The target is chorismate mutase from Pseudomonadota.

Target sequence: MPKAVKCNSLQDVRDNIDRLDAVIVPLLAERIQYVLQAAQFKETRGDVRIPPRIEFIVDRVRSFAQEEGMDPDMAESIYRHIMEESIAREEVRWDVINED

Starting nanobody (VHH), numbered sequentially along the chain: QVQLVETGGGLVQPGGSLRLSCTASGFTSIDLAPYWVRQAPGKGLEWLSGILVEKNHISYARSVKGRFTISRDNAKNTLYLQMNSLQPDDTAVYFCVKWTQNPTTLLERLYWGQGTQVTVSS

A model of the two together, with the target as the first chain:
């Protein structure tokens, strides 16, 4: 059963979306902080991108989406973007840590 | 000296099958995930399938799901890729990769094999 309430106006819709964005962004910010910490455990820059870990996350978020009645393809697409942004920033962090 | 050696590549007709093997030697690190990637002529690397050891989780790229099967024999330190229903666009160099962790330093590293050529042509 969806958790969204029936809205009586476009303003009601926008207020609920705005409320949810205020929750989502802090969670993403915390997630990226842990990603940056991972850089210190990688021997080379190429070790930042770990395909088996990426694909495990994809399978897991697709399963979460199915449980919530969300399109699993949509969840995968969003999370692949999240992970590409994360990898790029972890690579930069790795470069900083390993600067001679 | 750590080594990953792929074997089993070759020339095969469309619809045919091949079994790739990747034998690991010299590793003292923890195996986090062995996996397969390929590189077709003029293209980038494409991940195909891997085993995430801790979670006992196998995944496949959509392009190969149902046709390819990954497996391993821990006693032989060998990773396999059974490839069925091969088509010309499966033509590529196939690489075995191992994601590892040094148990003392906790550093993670990827190790690559030299690759084996698979050619699917009539």
């Amino acid at each position: 059963m969806p958790k969204a309430v029936k809205c009586n106006s476009l303003q009601d819709v926008r207020d609920n979306i705005d409320r949810l964005d205020a929750v989502i962004v802090p969670l993403l910010a915390e997630r990226i902080q842990y990603v940056l910490q991972a850089a210190q455990f990688k021997e080379t820059r190429g070790d930042v991108r770990i395909p088996p870990r990426i694909e495990f996350i994809v399978d897991r978020v697709r399963s979460f989406a199915q449980e919530e009645g969300m399109d699993p393809d949509m969840a995968e697409s969003i999370y692949r973007h999240i992970m590409e942004e994360s990898i790029a920033r972890e690579e930069v962090r790795w470069d900083v840590i390993n600067e001679d | 000296q750590v080594q990953l050696v792929e074997t089993g590549g070759g020339l095969v007709q469309p619809g045919g099958s091949l079994r790739l093997s990747c034998t690991a030697s010299g590793f003292t690190s923890i195996d986090l995930a062995p996996y397969w990637v390929r590189q077709a002529p003029g293209k980038g690397l494409e991940w195909l399938s891997g085993i995430l050891v801790e979670k006992n989780h196998i995944s496949y790229a959509r392009s190969v799901k149902g046709r390819f099967t990954i497996s391993r024999d821990n006693a032989k330190n060998t990773l396999y890729l059974q490839m069925n229903s091969l088509q010309p666009d499966d033509t590529a160099v196939y690489f075995c990769v191992k994601w590892t962790q040094n148990p003392t330093t906790l550093l993670e590293r990827l190790y690559w094999g030299q690759g084996t050529q698979v050619t699917v042509s009539s």

Every structure and every verdict of stronger or weaker below comes from prediction, not from measurement.

Round 1 makes the replacement W99T in the binder's CDR3, and the result is expected to be a stronger binder than the start. Trp99 lies against target Ile50 and Arg53, whereas the small threonine only grazes Ile50. Some contacts further along CDR3 are lost, but in CDR2 Leu52 now reaches target Pro52 and Arg53, and Ser59 meets target Glu55. Removing the bulky indole may let CDR2 settle closer to the target's helix. Thr99 is carried forward.

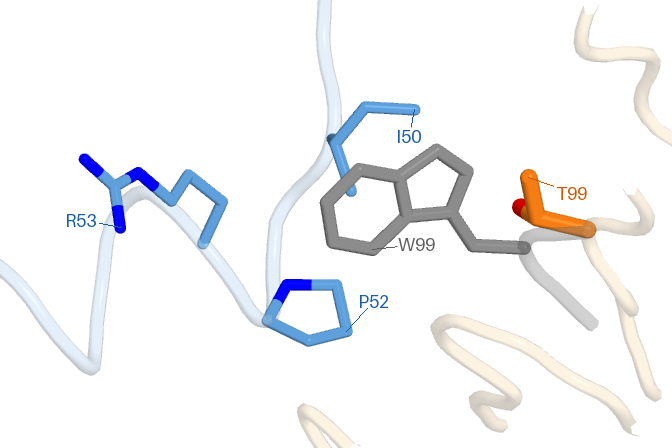
W99T beside target Ile50, Pro52 and Arg53, with the old side chain in gray, the new one in orange and the target's residues in blue. Dashes in these pictures mark polar contacts in a single prediction; some don't hold up in repeat predictions, and the text doesn't count them.

Round 2 tries L52Y/H57K in CDR2, giving what is expected to be a much weaker binder than the best design so far. Before the change, both binder residues touch target Phe56, and His57 also hydrogen-bonds to target Asp59. The variant cannot be placed reliably on the target. Tyrosine may crowd the helix, or lysine may be a poor substitute for the histidine ring.

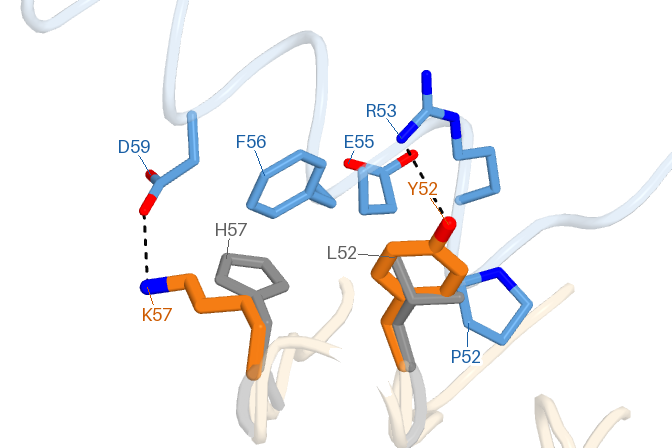
L52Y/H57K with target Pro52, Arg53, Glu55, Phe56 and Asp59.

With L52D/R109N/L110H, round 3 is expected to yield a much weaker binder. No dependable model of the complex emerges. The replacements put a charge where binder Leu52 meets target Pro52 and Phe56, remove the CDR3 arginine that pairs with target Glu43, and alter the side chain resting on target Asp47. Any of these could be responsible.

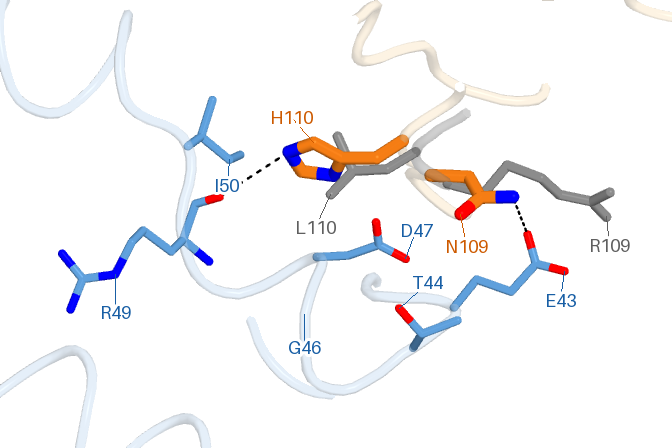
R109N/L110H near target Glu43, Asp47, Arg49 and Ile50.

Round 4 introduces L107I/L110G in CDR3, and a stronger binder is expected. Ile107 keeps leucine's contact with target Phe41 and adds one with Glu43. Gly110 gives up the packing against target Asp47 but retains the backbone hydrogen bond to it, which suggests that this bond matters more than the leucine side chain. The credit cannot be divided between the replacements, and both join Thr99 in the best design so far.

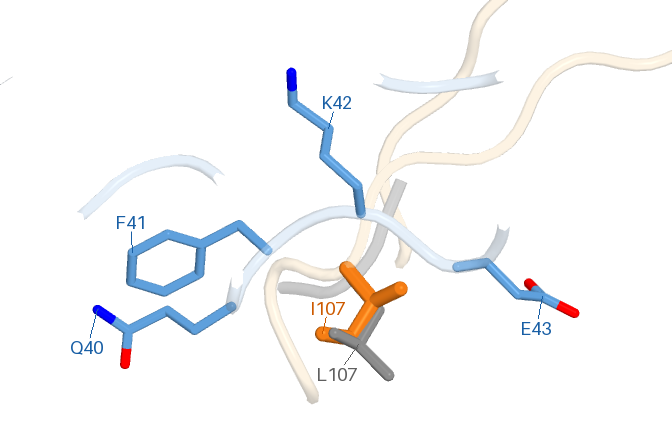
L107I beside target Gln40, Phe41, Lys42 and Glu43.

The round 5 variant, I107V/G110Y, is expected to be a much weaker binder. Val107 still touches target Phe41 and Glu43 and adds Lys42. Tyr110 lies against target Asp47 and Ile50, but the backbone hydrogen bond to Asp47 is gone. Accommodating the ring may pull the binder's backbone out of position, although the valine could also contribute.

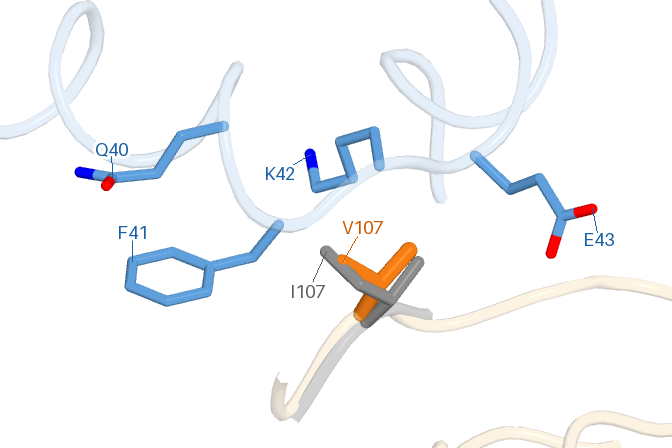
I107V with the target stretch from Gln40 to Glu43.

Round 6 combines E108H/R109Y/G110Y in CDR3, and the expectation is a far weaker binder. His108 keeps the backbone hydrogen bonds to target Phe41 and Glu43 but loses glutamate's packing against Lys42. Tyr109 touches target Glu43 without arginine's salt bridge, and Tyr110 again trades the bond to target Asp47 for packing. Aromatic bulk seems a poor exchange for polar bonds along this charged stretch.

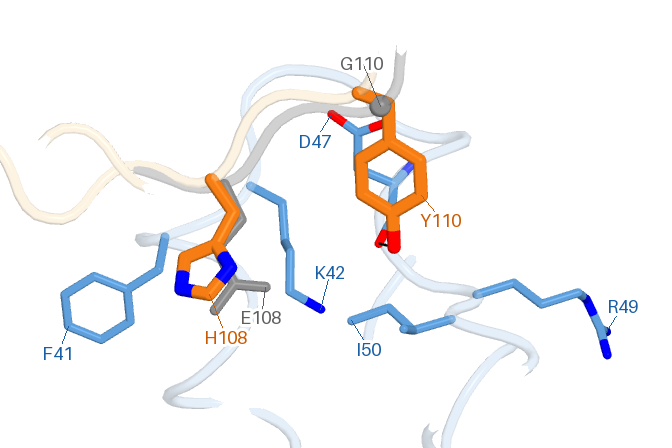
E108H/G110Y among target Phe41, Lys42, Asp47, Arg49 and Ile50.

In round 7, the single CDR1 replacement Y35D is expected to make a much weaker binder. Tyr35 rests on target Pro51 and Pro52, and with aspartate there is no trustworthy binding arrangement. Proline rings pack well against aromatic faces, so a short, charged side chain probably removes an important surface while being costly to bury.

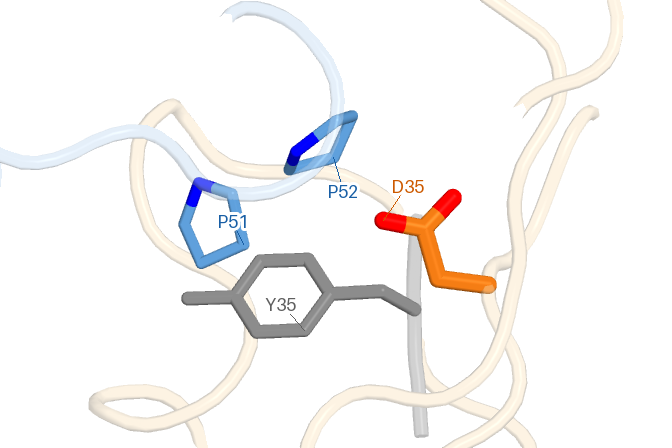
Y35D next to target Pro51 and Pro52.

Round 8 tests S59H in CDR2, which is expected to give a weaker binder. Serine simply touches target Glu55, while histidine keeps that contact and adds hydrogen bonds to target Glu55 and Asp59. The contacts do not explain the decline, a reminder that extra hydrogen bonds need not improve a design.

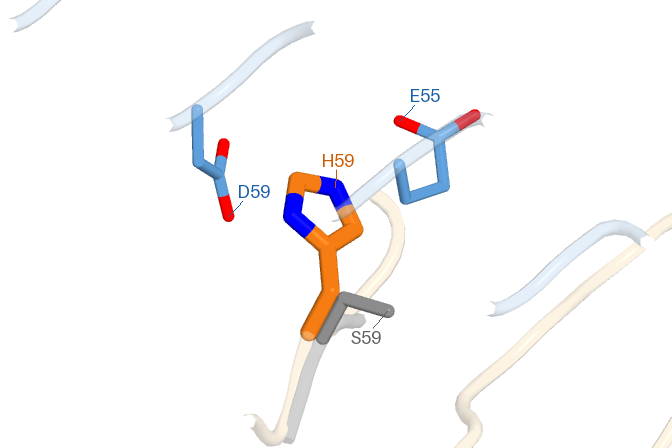
S59H with target Glu55 and Asp59.

A much weaker binder is expected from round 9's R109K/G110L. Lys109 preserves the salt bridge to target Glu43, and Leu110 keeps the backbone bond to target Asp47 while restoring packing there. No lost contact accounts for the drop. It does agree with round 4, where the design without Leu110 also ranks higher, though neither round isolates that position.

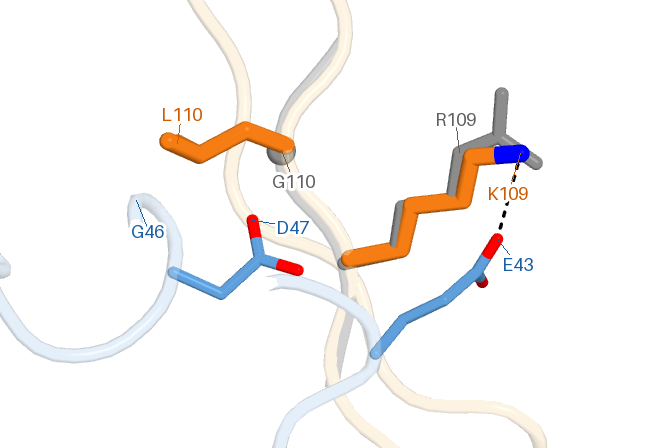
R109K/G110L near target Glu43, Gly46 and Asp47.

Round 10 brings H57I/I107M/G110N, and this design is expected to be a far weaker binder. CDR3 gains contacts: Met107 spans target Gln40 to Glu43, and Asn110 adds hydrogen bonds to target Asp47 and the Gly46 backbone. In CDR2, however, Ile57 stays on target Phe56 without histidine's hydrogen bond to Asp59, and binder Leu52 leaves target Pro52. The CDR2 losses plausibly outweigh the additions.

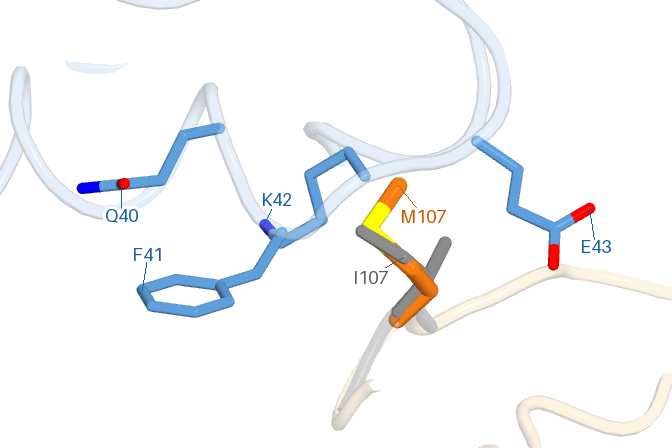
I107M alongside target Gln40, Phe41, Lys42 and Glu43.

G110K alone, in round 11, is expected to leave binding strength about the same. Lys110 retains the backbone bond to target Asp47, packs against it, and hydrogen-bonds to the target backbone at Gly46 and Arg49. The position can evidently hold a long, flexible side chain, but the cost of ordering it may cancel the new bonds. The best design so far keeps Gly110.

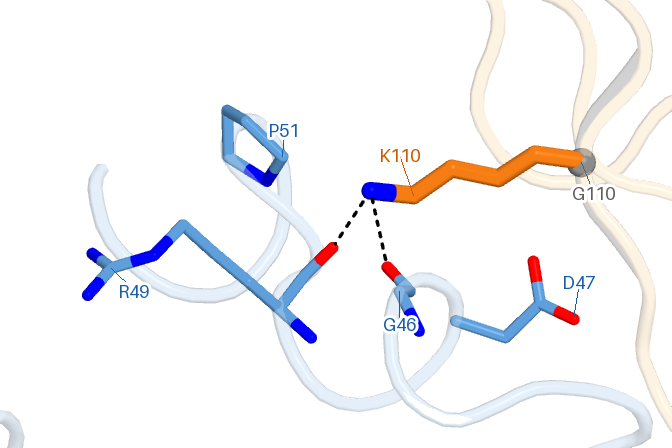
G110K with target Gly46, Asp47, Arg49 and Pro51.

Round 12 applies Y35K/I107L/G110D and is expected to produce a much weaker binder. Its placement on the target is too uncertain to give contacts. The changes take the aromatic ring away from target Pro51 and Pro52, return binder position 107 to leucine, and put a negative charge near target Asp47. Given round 7, losing Tyr35 may be enough, with charge repulsion a possible further cost.

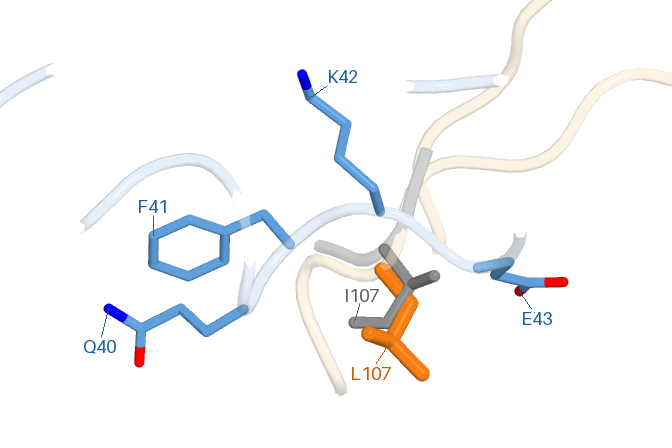
I107L beside target residues Gln40 through Glu43.

For round 13's K55E/E108V/R109K, the expectation is a binder of similar strength. In CDR2, Glu55 touches target Phe56 as lysine does. Val108 keeps the backbone bonds to target Phe41 and Glu43 and the packing on Lys42, so these appear not to need glutamate. Lys109 touches target Glu43 without a salt bridge. Its tolerance here points toward Leu110 as the problem in round 9, unless the other replacements compensate. None is carried forward.

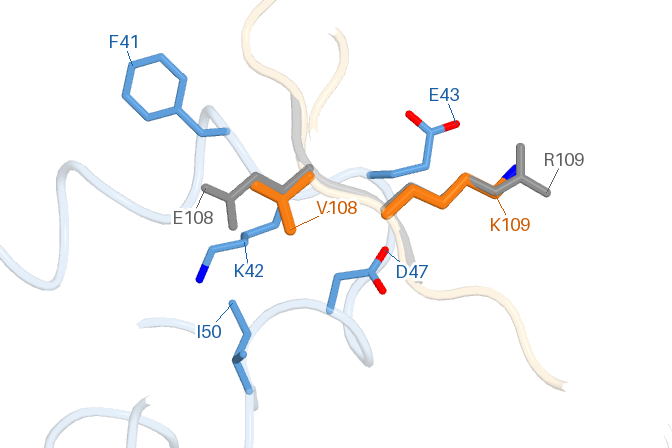
E108V/R109K with target Phe41, Lys42, Glu43, Asp47 and Ile50.

Round 14 makes Y35L in CDR1, and a far weaker binder is expected. Tyrosine's contact with target Pro51 and Pro52 gives way to a complex that cannot be modelled with confidence. Since leucine fails as aspartate does, hydrophobicity alone seems insufficient, and the prolines probably call for the reach and flat face of the ring.

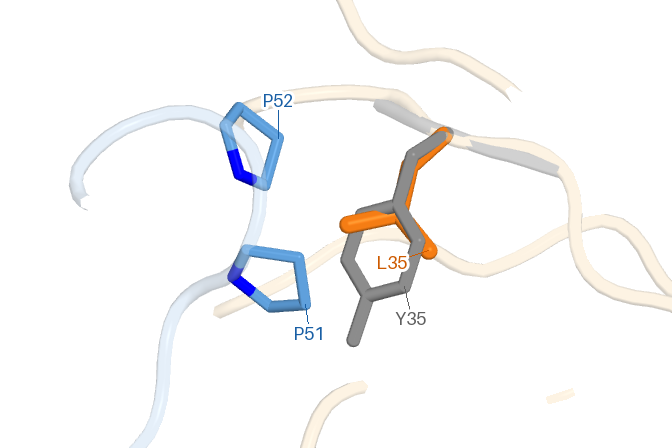
Y35L near target Pro51 and Pro52, with the variant laid onto the earlier design's pose.

The round 15 design, I107M/E108I/G110T, is expected to be a stronger binder. The longer Met107 adds target Gln40 and Lys42 to isoleucine's contacts with Phe41 and Glu43. Ile108 maintains the backbone pairing and the packing on target Lys42, and its branched side chain may favor an extended backbone. Thr110 keeps the backbone bond to target Asp47 and adds one from its hydroxyl, while binder Thr99 now sits against target Ile50. No replacement can be credited alone, and all three enter the best design so far.

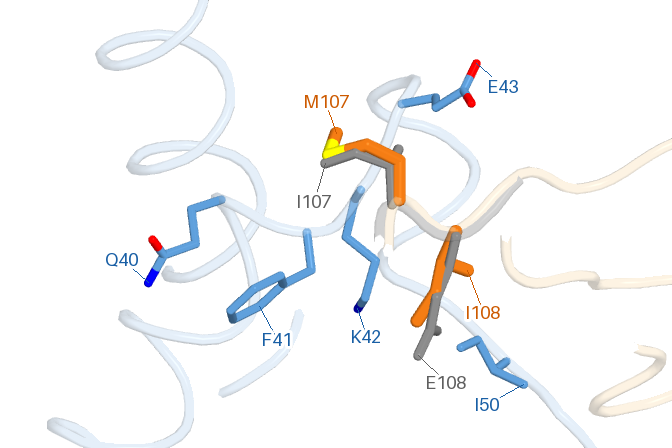
I107M/E108I with target Gln40, Phe41, Lys42, Glu43 and Ile50.

Round 16 pairs H57L/T110Y, for what is expected to be a much weaker binder. His57 and Thr110 hydrogen-bond to target Asp59 and Asp47 respectively, and without them no reliable bound model is found. Leucine cannot make histidine's bond, and Tyr110 lacks the Asp47 bond in earlier rounds, so both polar anchors may be lost together.

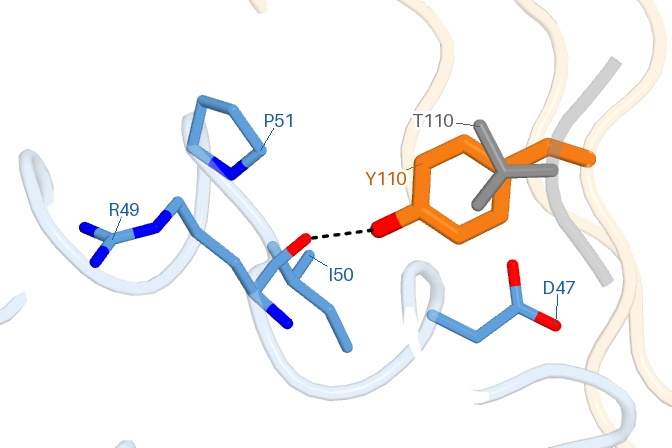
T110Y near target Asp47, Arg49, Ile50 and Pro51.

In round 17, K55E/T99D/M107L is expected to give a far weaker binder. Binder Glu55 still touches target Phe56, as in round 13. Asp99 only brushes target Ile50 and Pro52, where threonine rests on Ile50, and Leu107 retains just target Phe41 from methionine's broad contact. A charge beside nonpolar residues and the reduced reach at 107 are both plausible causes.

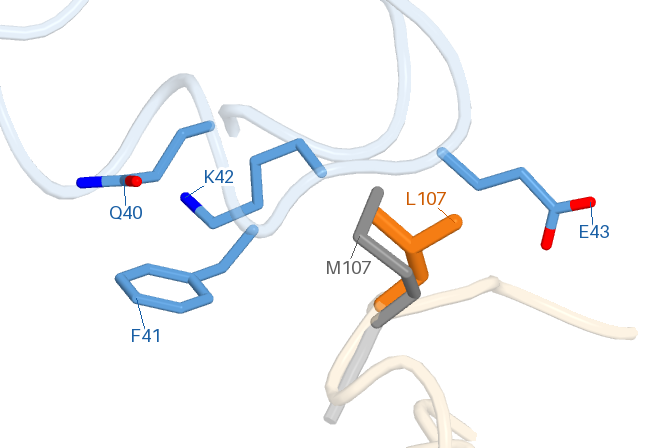
M107L next to target Gln40, Phe41, Lys42 and Glu43.

The best design overall comes from round 15 and differs from the start by W99T/L107M/E108I/L110T. It is expected to be a much stronger binder than the start, and its interface is modelled with confidence.

Final sequence: QVQLVETGGGLVQPGGSLRLSCTASGFTSIDLAPYWVRQAPGKGLEWLSGILVEKNHISYARSVKGRFTISRDNAKNTLYLQMNSLQPDDTAVYFCVKTTQNPTTLMIRTYWGQGTQVTVSS

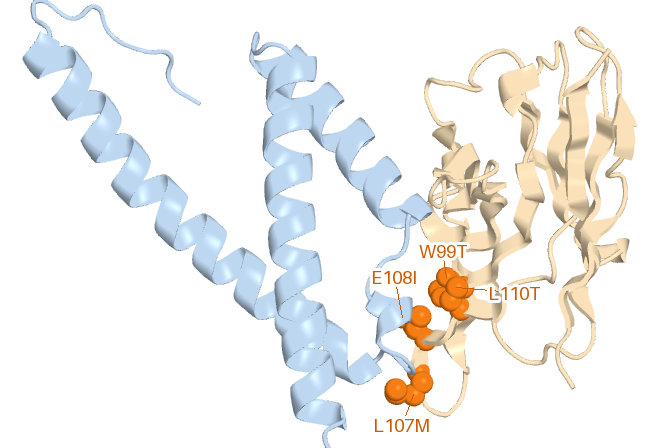
The whole final complex, with the target in pale blue, the binder in pale orange and the side chains that differ from the start as orange spheres.

Around the target's Pro51 to Asp59 helix, the predictions favor close packing by rings and nonpolar side chains. Binder Tyr35 covers the two prolines, helped by Ala33 and framework Trp47, and is the clearest requirement. Binder Leu52 and His57 lie against target Phe56, with the histidine also bonding to target Asp59. At binder position 99 a small, neutral threonine is preferred to tryptophan, and at 59 serine is preferred to histidine, while 55 appears to accept either charge.

Along target Gln40 to Asp47, the predictions favor a CDR3 that keeps its backbone hydrogen bonds, from binder 108 to target Phe41 and Glu43 and from binder 110 to target Asp47. The best combination has a long, flexible methionine at 107, a branched hydrophobic residue at 108, a positive residue at 109 facing target Glu43, and a small hydrogen-bonding threonine at 110. The predictions argue against replacing Tyr35 with a nonaromatic residue. Less certainly, because these replacements come in groups, they also disfavor tyrosine or aspartate at binder 52, the loss of His57, aspartate at 99, and tyrosine or leucine at 110.